# Mutating a nanobody against thiamin pyrophosphokinase

The target was a bacterial thiamin pyrophosphokinase: MPKGQHTVEKDKSYPYISFIPMTDDVELSLAGFKYNLARQMLNIGSTLTISNEIESLQAKVTVHDGLILQIRSTDLN

The starting nanobody, numbered sequentially along its chain, was: EVQLVESGGGLVRAGGSLRLSCAASLRTSNFRIILMGWFRQDPGKEREFVAAITIEGSTPSYPDSVKGRFTISKDNARNAVYLQMNNLKPEDTAVYYCAVVLLNLRNRGRKWYWGQGTQVTVSS

Predicted complex (target, then binder):
Amino acid sequence: MPKGQHTVEKDKSYPYISFIPMTDDVELSLAGFKYNLARQMLNIGSTLTISNEIESLQAKVTVHDGLILQIRSTDLN
Amino acid sequence: EVQLVESGGGLVRAGGSLRLSCAASLRTSNFRIILMGWFRQDPGKEREFVAAITIEGSTPSYPDSVKGRFTISKDNARNAVYLQMNNLKPEDTAVYYCAVVLLNLRNRGRKWYWGQGTQVTVSS
């Protein structure tokens, strides 16, 4: 996910969503999730994330800086 | 918790190709690999993302610097990941690190684990 604001929607096949920092000094905001973040700083070694879930019909991911990878997964994660 | 064994690095002329391999061995069933990939680094510089592939969904990701030249693939049965590097340039010279993200099934935390690195040198 590049820098900027992104809208994400629920996916019945992959109910869990994770955000993995791919650079140091990632700054990330999450809104409309089970676990929200407000301008949280992350590094590649960060273990902040737990399998998150989208609660709103549409949730917002804002990448203020850095590069982040979105991973969708099933319950087995 | 995981052993990463990298291979396939070496010296190659510009325009050439190399294929990197990385095999992961988990010591316990408490962890699951969710992402495998490659980073590279020159001494004194920050690590640079090169390629990653999700285990679930098998979705590859690349930065613009390598798109169209590098291809990542995996073998789930072997817990292995491969990086095919084509049309290599001198600026691709670096130590290449295999990396995985493990999910801890007990607390659902995620952590990066790194290989020892393999040198790739591209001469003009």

All structures and outcomes here were computed, and none was confirmed by experiment.

## L105R

The first candidate carried L105R in CDR3, and predicted binding improved greatly. The leucine had made no steady contact, whereas the arginine brushed target D75 and N77, so its positive charge may have suited the aspartate. Elsewhere, binder R32 gained a hydrogen bond to the backbone of target T74, binder E56 gained one to target Y14, and binder L35 settled against target I20. This became the running best.

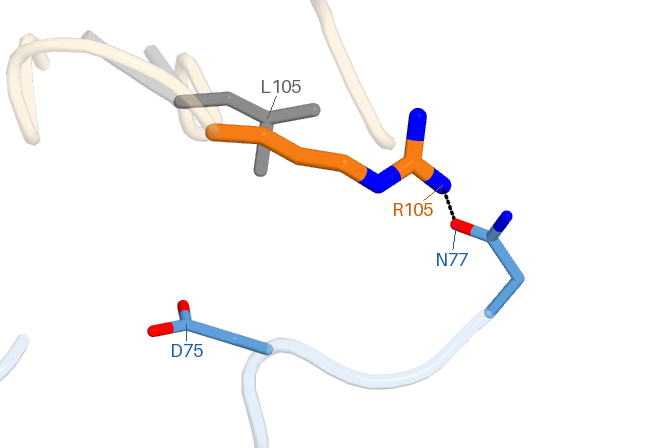
L105R beside target D75 and N77, with the old side chain gray, the new one orange and target residues blue. Throughout, dashed lines are the polar contacts of just the one model drawn; the text follows the consensus of the predictions, so the two can differ.

## R105Y + R108L + R110G + W112D

With R105Y + R108L + R110G + W112D in CDR3, predicted binding suffered badly. No reliable pose emerged. Binder R108 had formed a salt bridge with target D75, binder R110 had lain against target T47 and I50, and binder W112 had covered target I20, I44 and G45. Stripping away positive charge while placing an aspartate at a hydrophobic patch could explain the loss, though no mutation could be singled out.

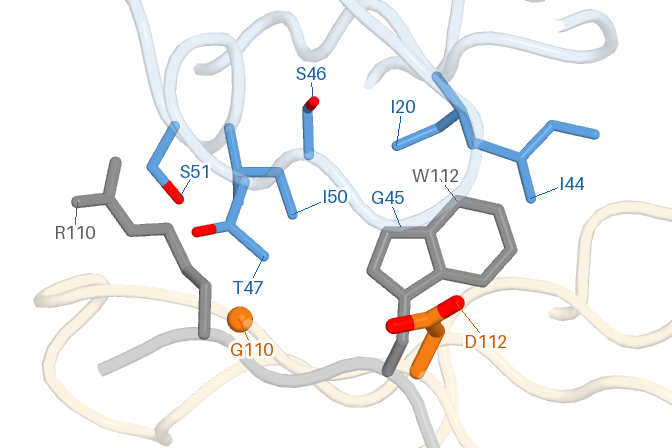
W112D and R110G with target I20, I44, G45, T47 and I50.

## R32A + I34Y + E56N + L103A

R32A + I34Y + E56N + L103A, spanning all three CDRs, was expected to weaken the complex severely. The new tyrosine hydrogen-bonded to target S18 and S73, but the binder's bonds to target T74 and Y14 disappeared. The pose shifted, and binder L35 left target M22, L69 and I71. New polar contacts apparently could not make up for these losses.

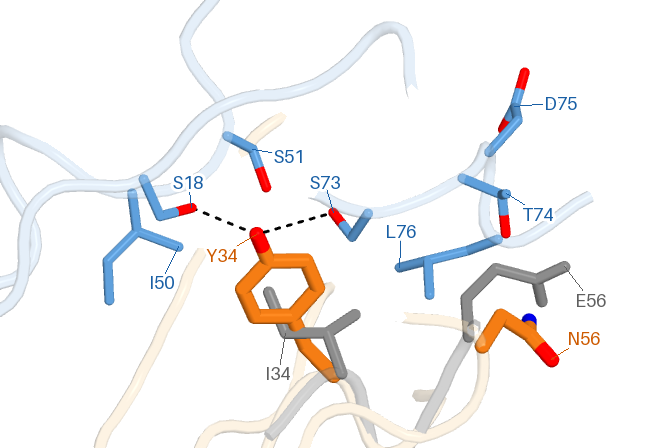
I34Y and E56N with target S18, I50, S73 and T74.

## R32K + I34M + S61R + W112V

For R32K + I34M + S61R + W112V, the computed verdict was strongly unfavorable. The complex could not be modelled with confidence. Valine may have been too small to cover the tryptophan's patch, or arginine too bulky where binder S61 had met target L69.

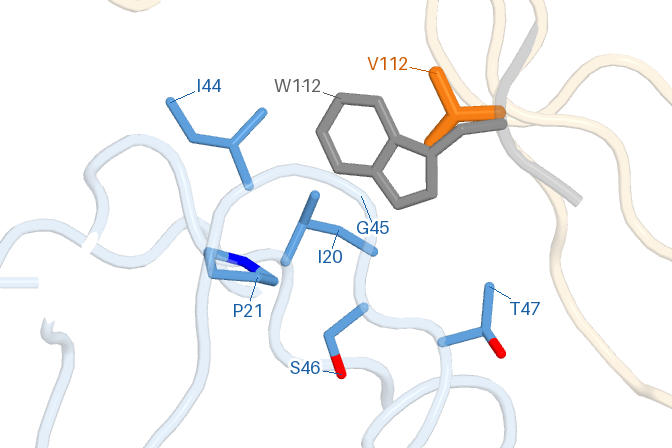
W112V with target I20, I44, G45 and S46.

## K111R

Next came K111R in CDR3, and predicted binding held about level. Both side chains only grazed target T47, suggesting a peripheral position where the two cations were interchangeable. The lysine stayed.

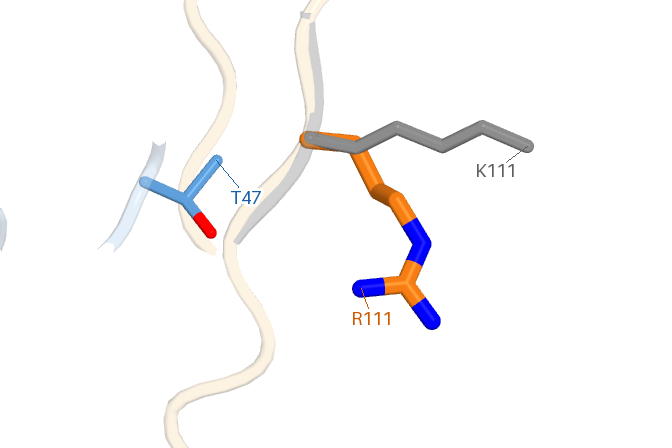
K111R beside target T47.

## R110I

As for R110I in CDR3, modelled binding was essentially unaffected. Isoleucine gave up the arginine's hydrogen bond to the backbone of target I50 but rested against target I20, T49 and I50. Hydrophobic packing may have offset the lost bond, so a charge seemed dispensable here. The mutation was not kept.

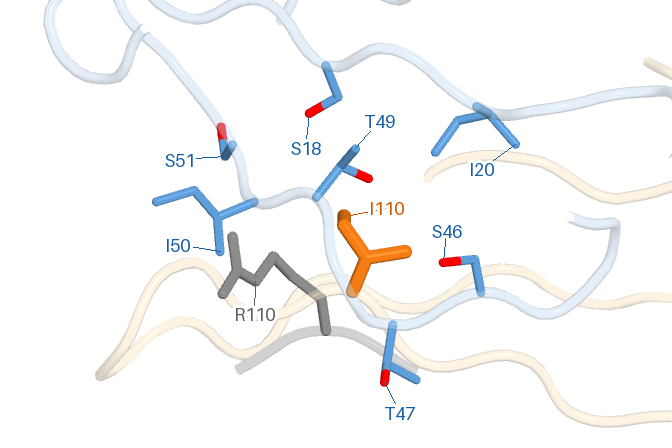
R110I with target I20, T47, T49 and I50.

## R32N + T54V + S61A + K111S

R32N + T54V + S61A + K111S was predicted to leave the complex much weaker. In CDR2, valine preserved the contact with target I71, while alanine hardly reached target L69. The asparagine in CDR1 lost the bond to target T74, and binder L35 slipped off target I20 and M22. Shorter side chains may have loosened the fit in several places.

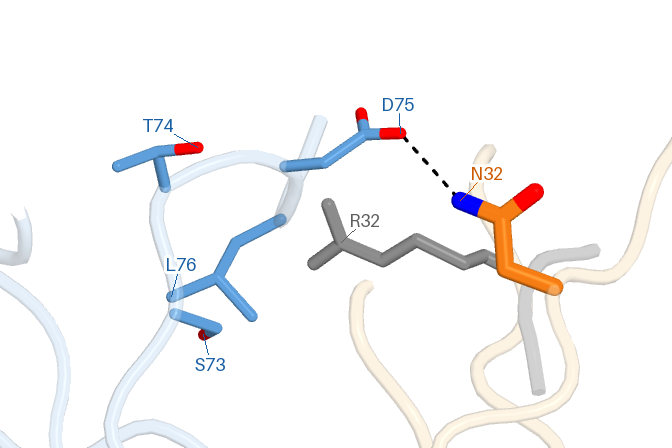
R32N with target S73, T74, D75 and L76.

## I34V

Looking at I34V in CDR1, the prediction was sharply unfavorable. Isoleucine had lightly touched target S18, I50 and I71, while valine, one carbon smaller, reached only I71. Binder L35, S61 and V101 also lost packing, so the isoleucine may have helped to seat its neighbors.

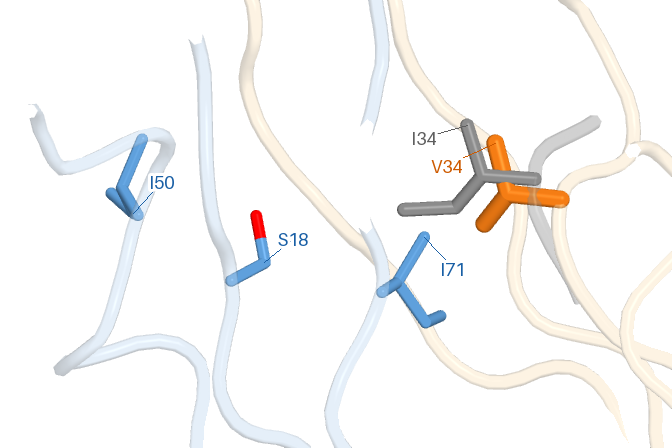
I34V with target S18, I50 and I71.

## R108F

The following candidate bore R108F in CDR3, and computed binding worsened greatly. Arginine had leaned on target Y16, hydrogen-bonded to target S51 and paired with target D75. Phenylalanine, unable to form either polar interaction, lay against target L76 and N77 instead. The site appeared to need the arginine's charge or hydrogen bonding more than bulk.

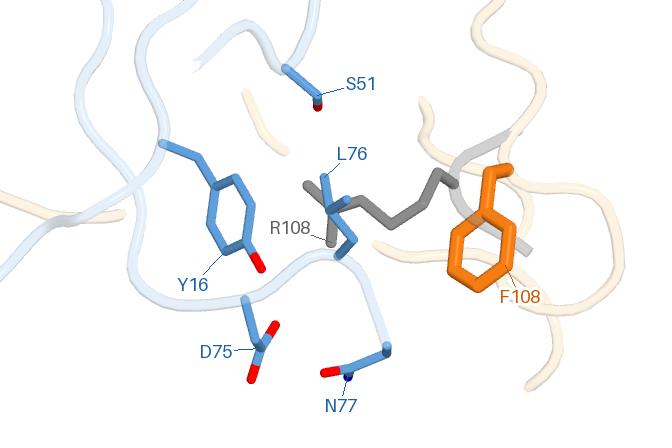
R108F with target Y16, S51, D75, L76 and N77.

## T54W + L103S + R105S + R110M

Under T54W + L103S + R105S + R110M, predicted binding fell steeply. No dependable pose was found. Tryptophan may have crowded target I71, where the small threonine had fitted, and the arginine near target D75 was gone too. Their separate effects remained unknown.

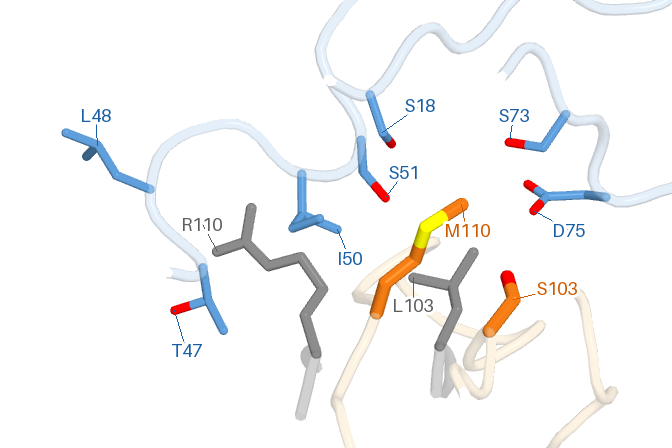
R110M and L103S with target T47, I50 and S51.

## W112Y

W112Y in CDR3 was expected to destabilize the complex considerably. Tryptophan had spanned target I20, I44 and G45 and hydrogen-bonded to the backbone of target G45 and S46. Tyrosine packed only against target G45 and T47, and the pose moved. Its single ring was probably too small to reach both isoleucines.

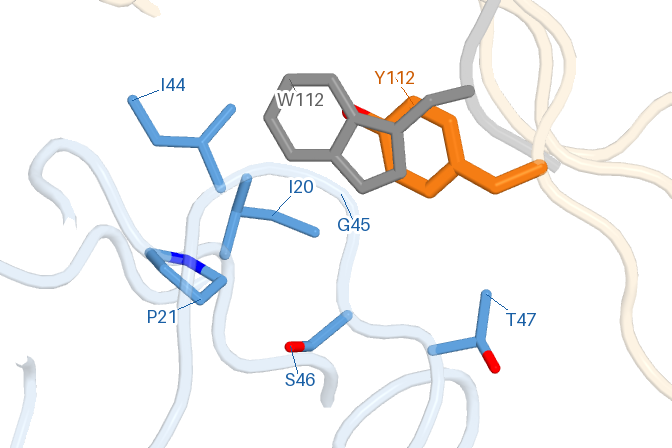
W112Y with target I20, I44, G45, S46 and T47.

## R32K

For R32K alone, in CDR1, the computed verdict was favorable. Lysine retained the hydrogen bond to the backbone of target T74 and added one to that of target L76. Its compact amino group may have fitted among this loop's carbonyls better than the broad guanidinium. Having earlier appeared in a much poorer combination, R32K now joined L105R in the running best.

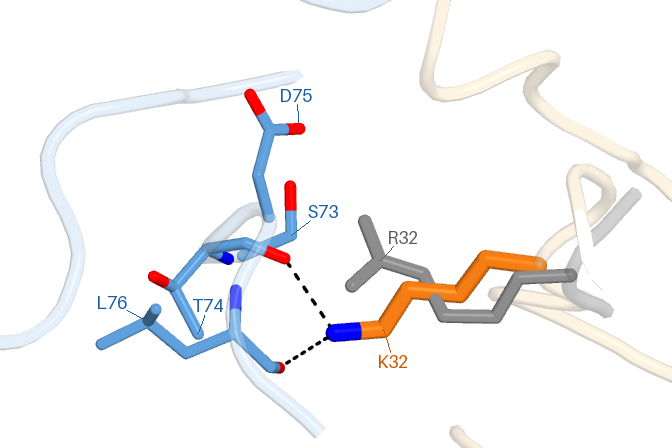
R32K with target T74, D75 and L76.

## I34V + L35M + E56D + R108P

When I34V + L35M + E56D + R108P was modelled, binding worsened dramatically. In CDR1, leucine had contacted target I20, M22, L69 and I71, but methionine kept only I71. The shorter aspartate left target Y14, and proline offered none of the arginine's polar contacts. Since I34V was already costly alone, the others' shares were unclear.

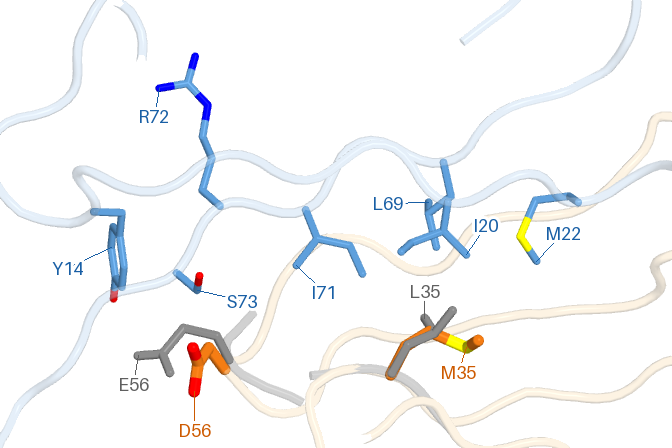
L35M and E56D with target Y14, I20, M22, L69 and I71.

## I34V + L35G + E56R + R110K

With I34V + L35G + E56R + R110K, predicted binding suffered heavily. The nanobody found no convincing placement. Beyond repeating I34V, this candidate removed the leucine side chain from the target's hydrophobic strands and reversed a charge in CDR2, either of which might have added to the loss.

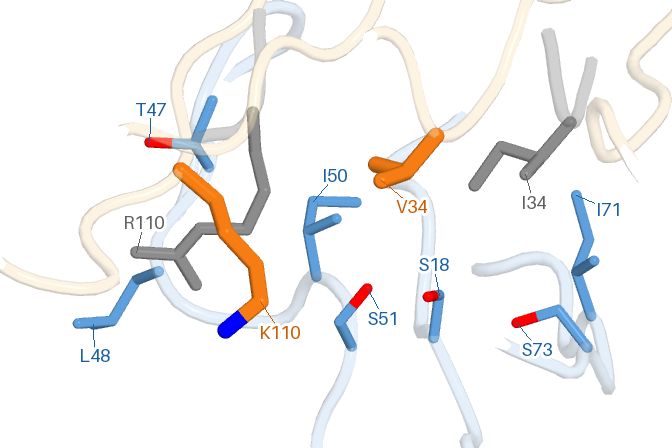
R110K and I34V with target S18, T47, I50 and I71.

## W112F

W112F was predicted to weaken the complex drastically. No trustworthy pose remained. Phenylalanine lacks both the indole's breadth, which had covered target I20, I44 and G45, and its NH donor. Together with W112Y, this suggested that an aromatic ring alone was insufficient.

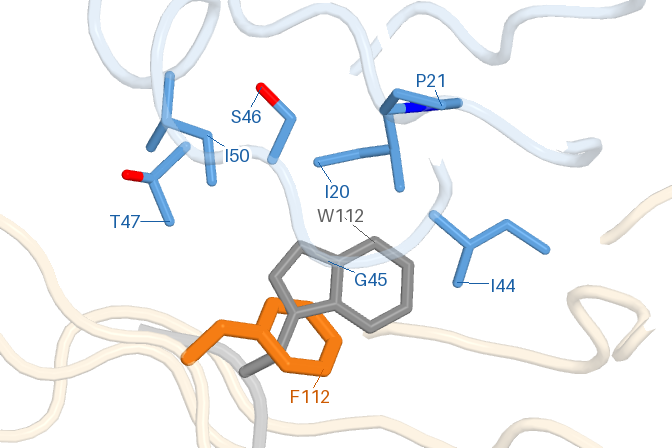
W112F with target I20, I44, G45 and S46.

## V101M

Turning to V101M in CDR3, the modelled verdict was very unfavorable. Methionine still touched target I20, as valine had, but binder L35 lost target I20 and I71, and binder K32 lost its bond to target T74. The longer side chain may have displaced CDR1.

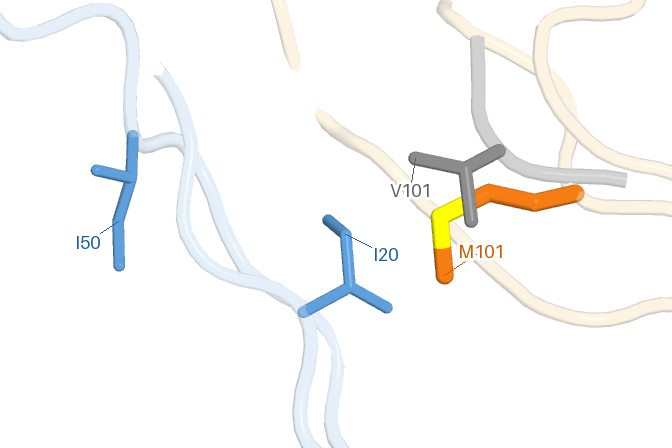
V101M with target I20 and I50.

## G57L + G109A + R110N + K111R

Another candidate combined G57L + G109A + R110N + K111R, and predicted binding improved. In CDR2, leucine lay against target Y14 and R72, where glycine had made no steady contact, and neighboring binder E56 bonded to the backbone of target T74. In CDR3, asparagine hydrogen-bonded to target S18 and T49 and paired its backbone with that of T49. The alanine grazed target T49 and I50, while the new arginine made no lasting contact. Added packing and a closer polar fit plausibly contributed, though neither was isolated. All four mutations entered the running best.

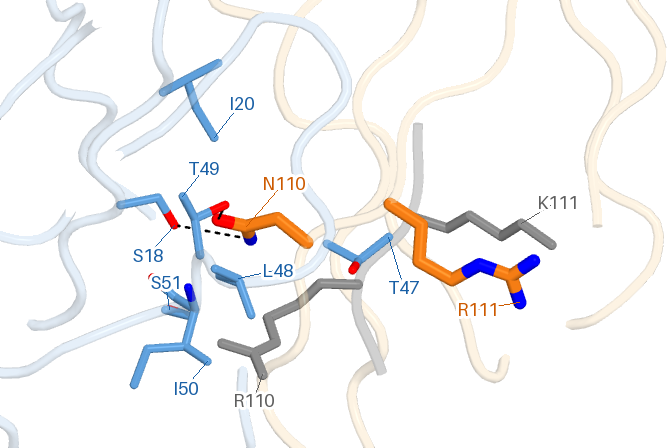
R110N and K111R with target S18, I20, T49 and I50.

## K32F + A52L + N110W + W112F

As for K32F + A52L + N110W + W112F, computed binding dropped sharply. The leucine in CDR2 reached target M22 and L69, but binder L35 lost those same residues. Hydrogen bonds from binder K32 and N110 to target T74, S18 and T49 vanished. F112 kept the tryptophan's packing partners here, despite having been costly alone. Extra hydrophobic bulk seemed a poor substitute for the polar contacts.

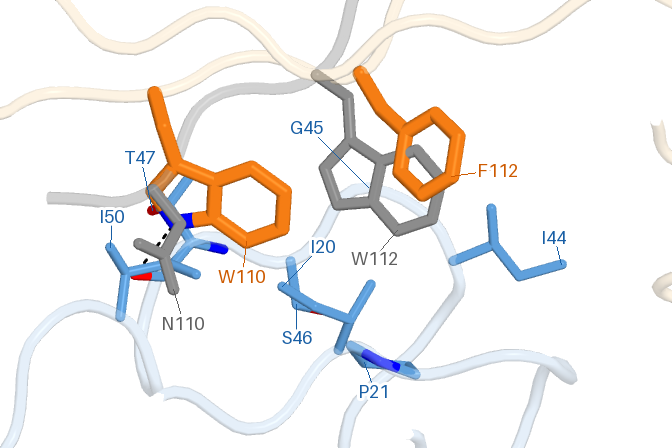
N110W and W112F with target I20, I44, G45, T47 and I50.

## E56R

E56R in CDR2 was expected to make the complex far weaker. Glutamate had hydrogen-bonded to both the side chain and backbone of target T74. Arginine instead met target Y14 and the backbone of target R72, while binder L57 lost its hold on Y14. Swapping an acceptor for a long donor probably broke the fit to T74 and displaced the leucine.

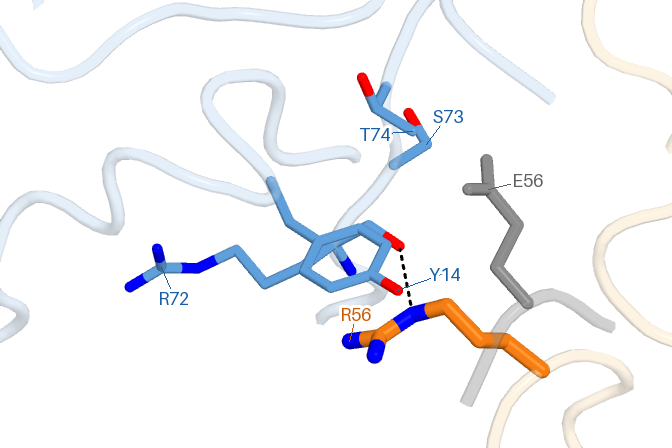
E56R with target Y14, R72, S73 and T74.

## The final design

The best design carried R32K + G57L + L105R + G109A + R110N + K111R. It was predicted to bind far better than the starting nanobody, with a confidently modelled interface.

Its sequence was: EVQLVESGGGLVRAGGSLRLSCAASLRTSNFKIILMGWFRQDPGKEREFVAAITIELSTPSYPDSVKGRFTISKDNARNAVYLQMNNLKPEDTAVYYCAVVLLNRRNRANRWYWGQGTQVTVSS

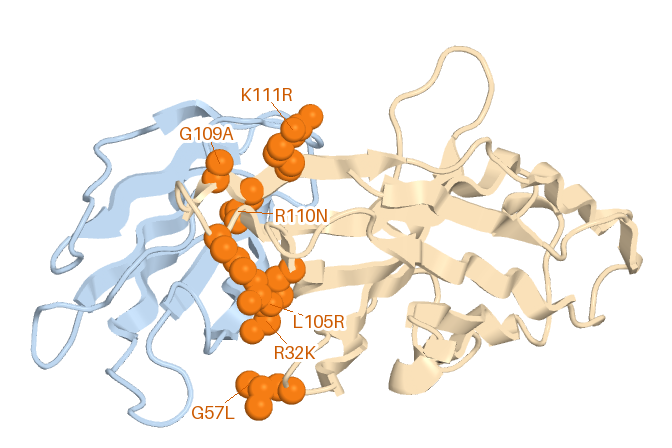
The final complex, with the target pale blue, the nanobody pale orange and side chains that differ from the start as orange spheres.

## What this target wants from a binder

The predictions favored closely fitted hydrophobic side chains over target I20, M22, I44, L69 and I71. On the binder, that meant tryptophan at 112, isoleucine at 34 and valine at 101. Binder L35, T54 and framework F39, F49 and W114 also covered this surface, though none was mutated alone.

Around target T74 and D75, the models preferred charged, hydrogen-bonding partners: lysine at binder position 32, glutamate at 56 and arginine at 105, which finally formed a salt bridge with D75. Arginine was also favored at binder position 108, where it ended up bonded to target S51 and E53.

Binder position 110 was more permissive, accepting arginine or isoleucine, and 111 took lysine or arginine. Asparagine at 110 and leucine at 57 made useful-looking contacts, but were favored only as part of a group.

The predictions argued against smaller rings at binder position 112, trimming 34, lengthening 101, reversing the charge at 56, and replacing the arginine at 108 with a nonpolar side chain.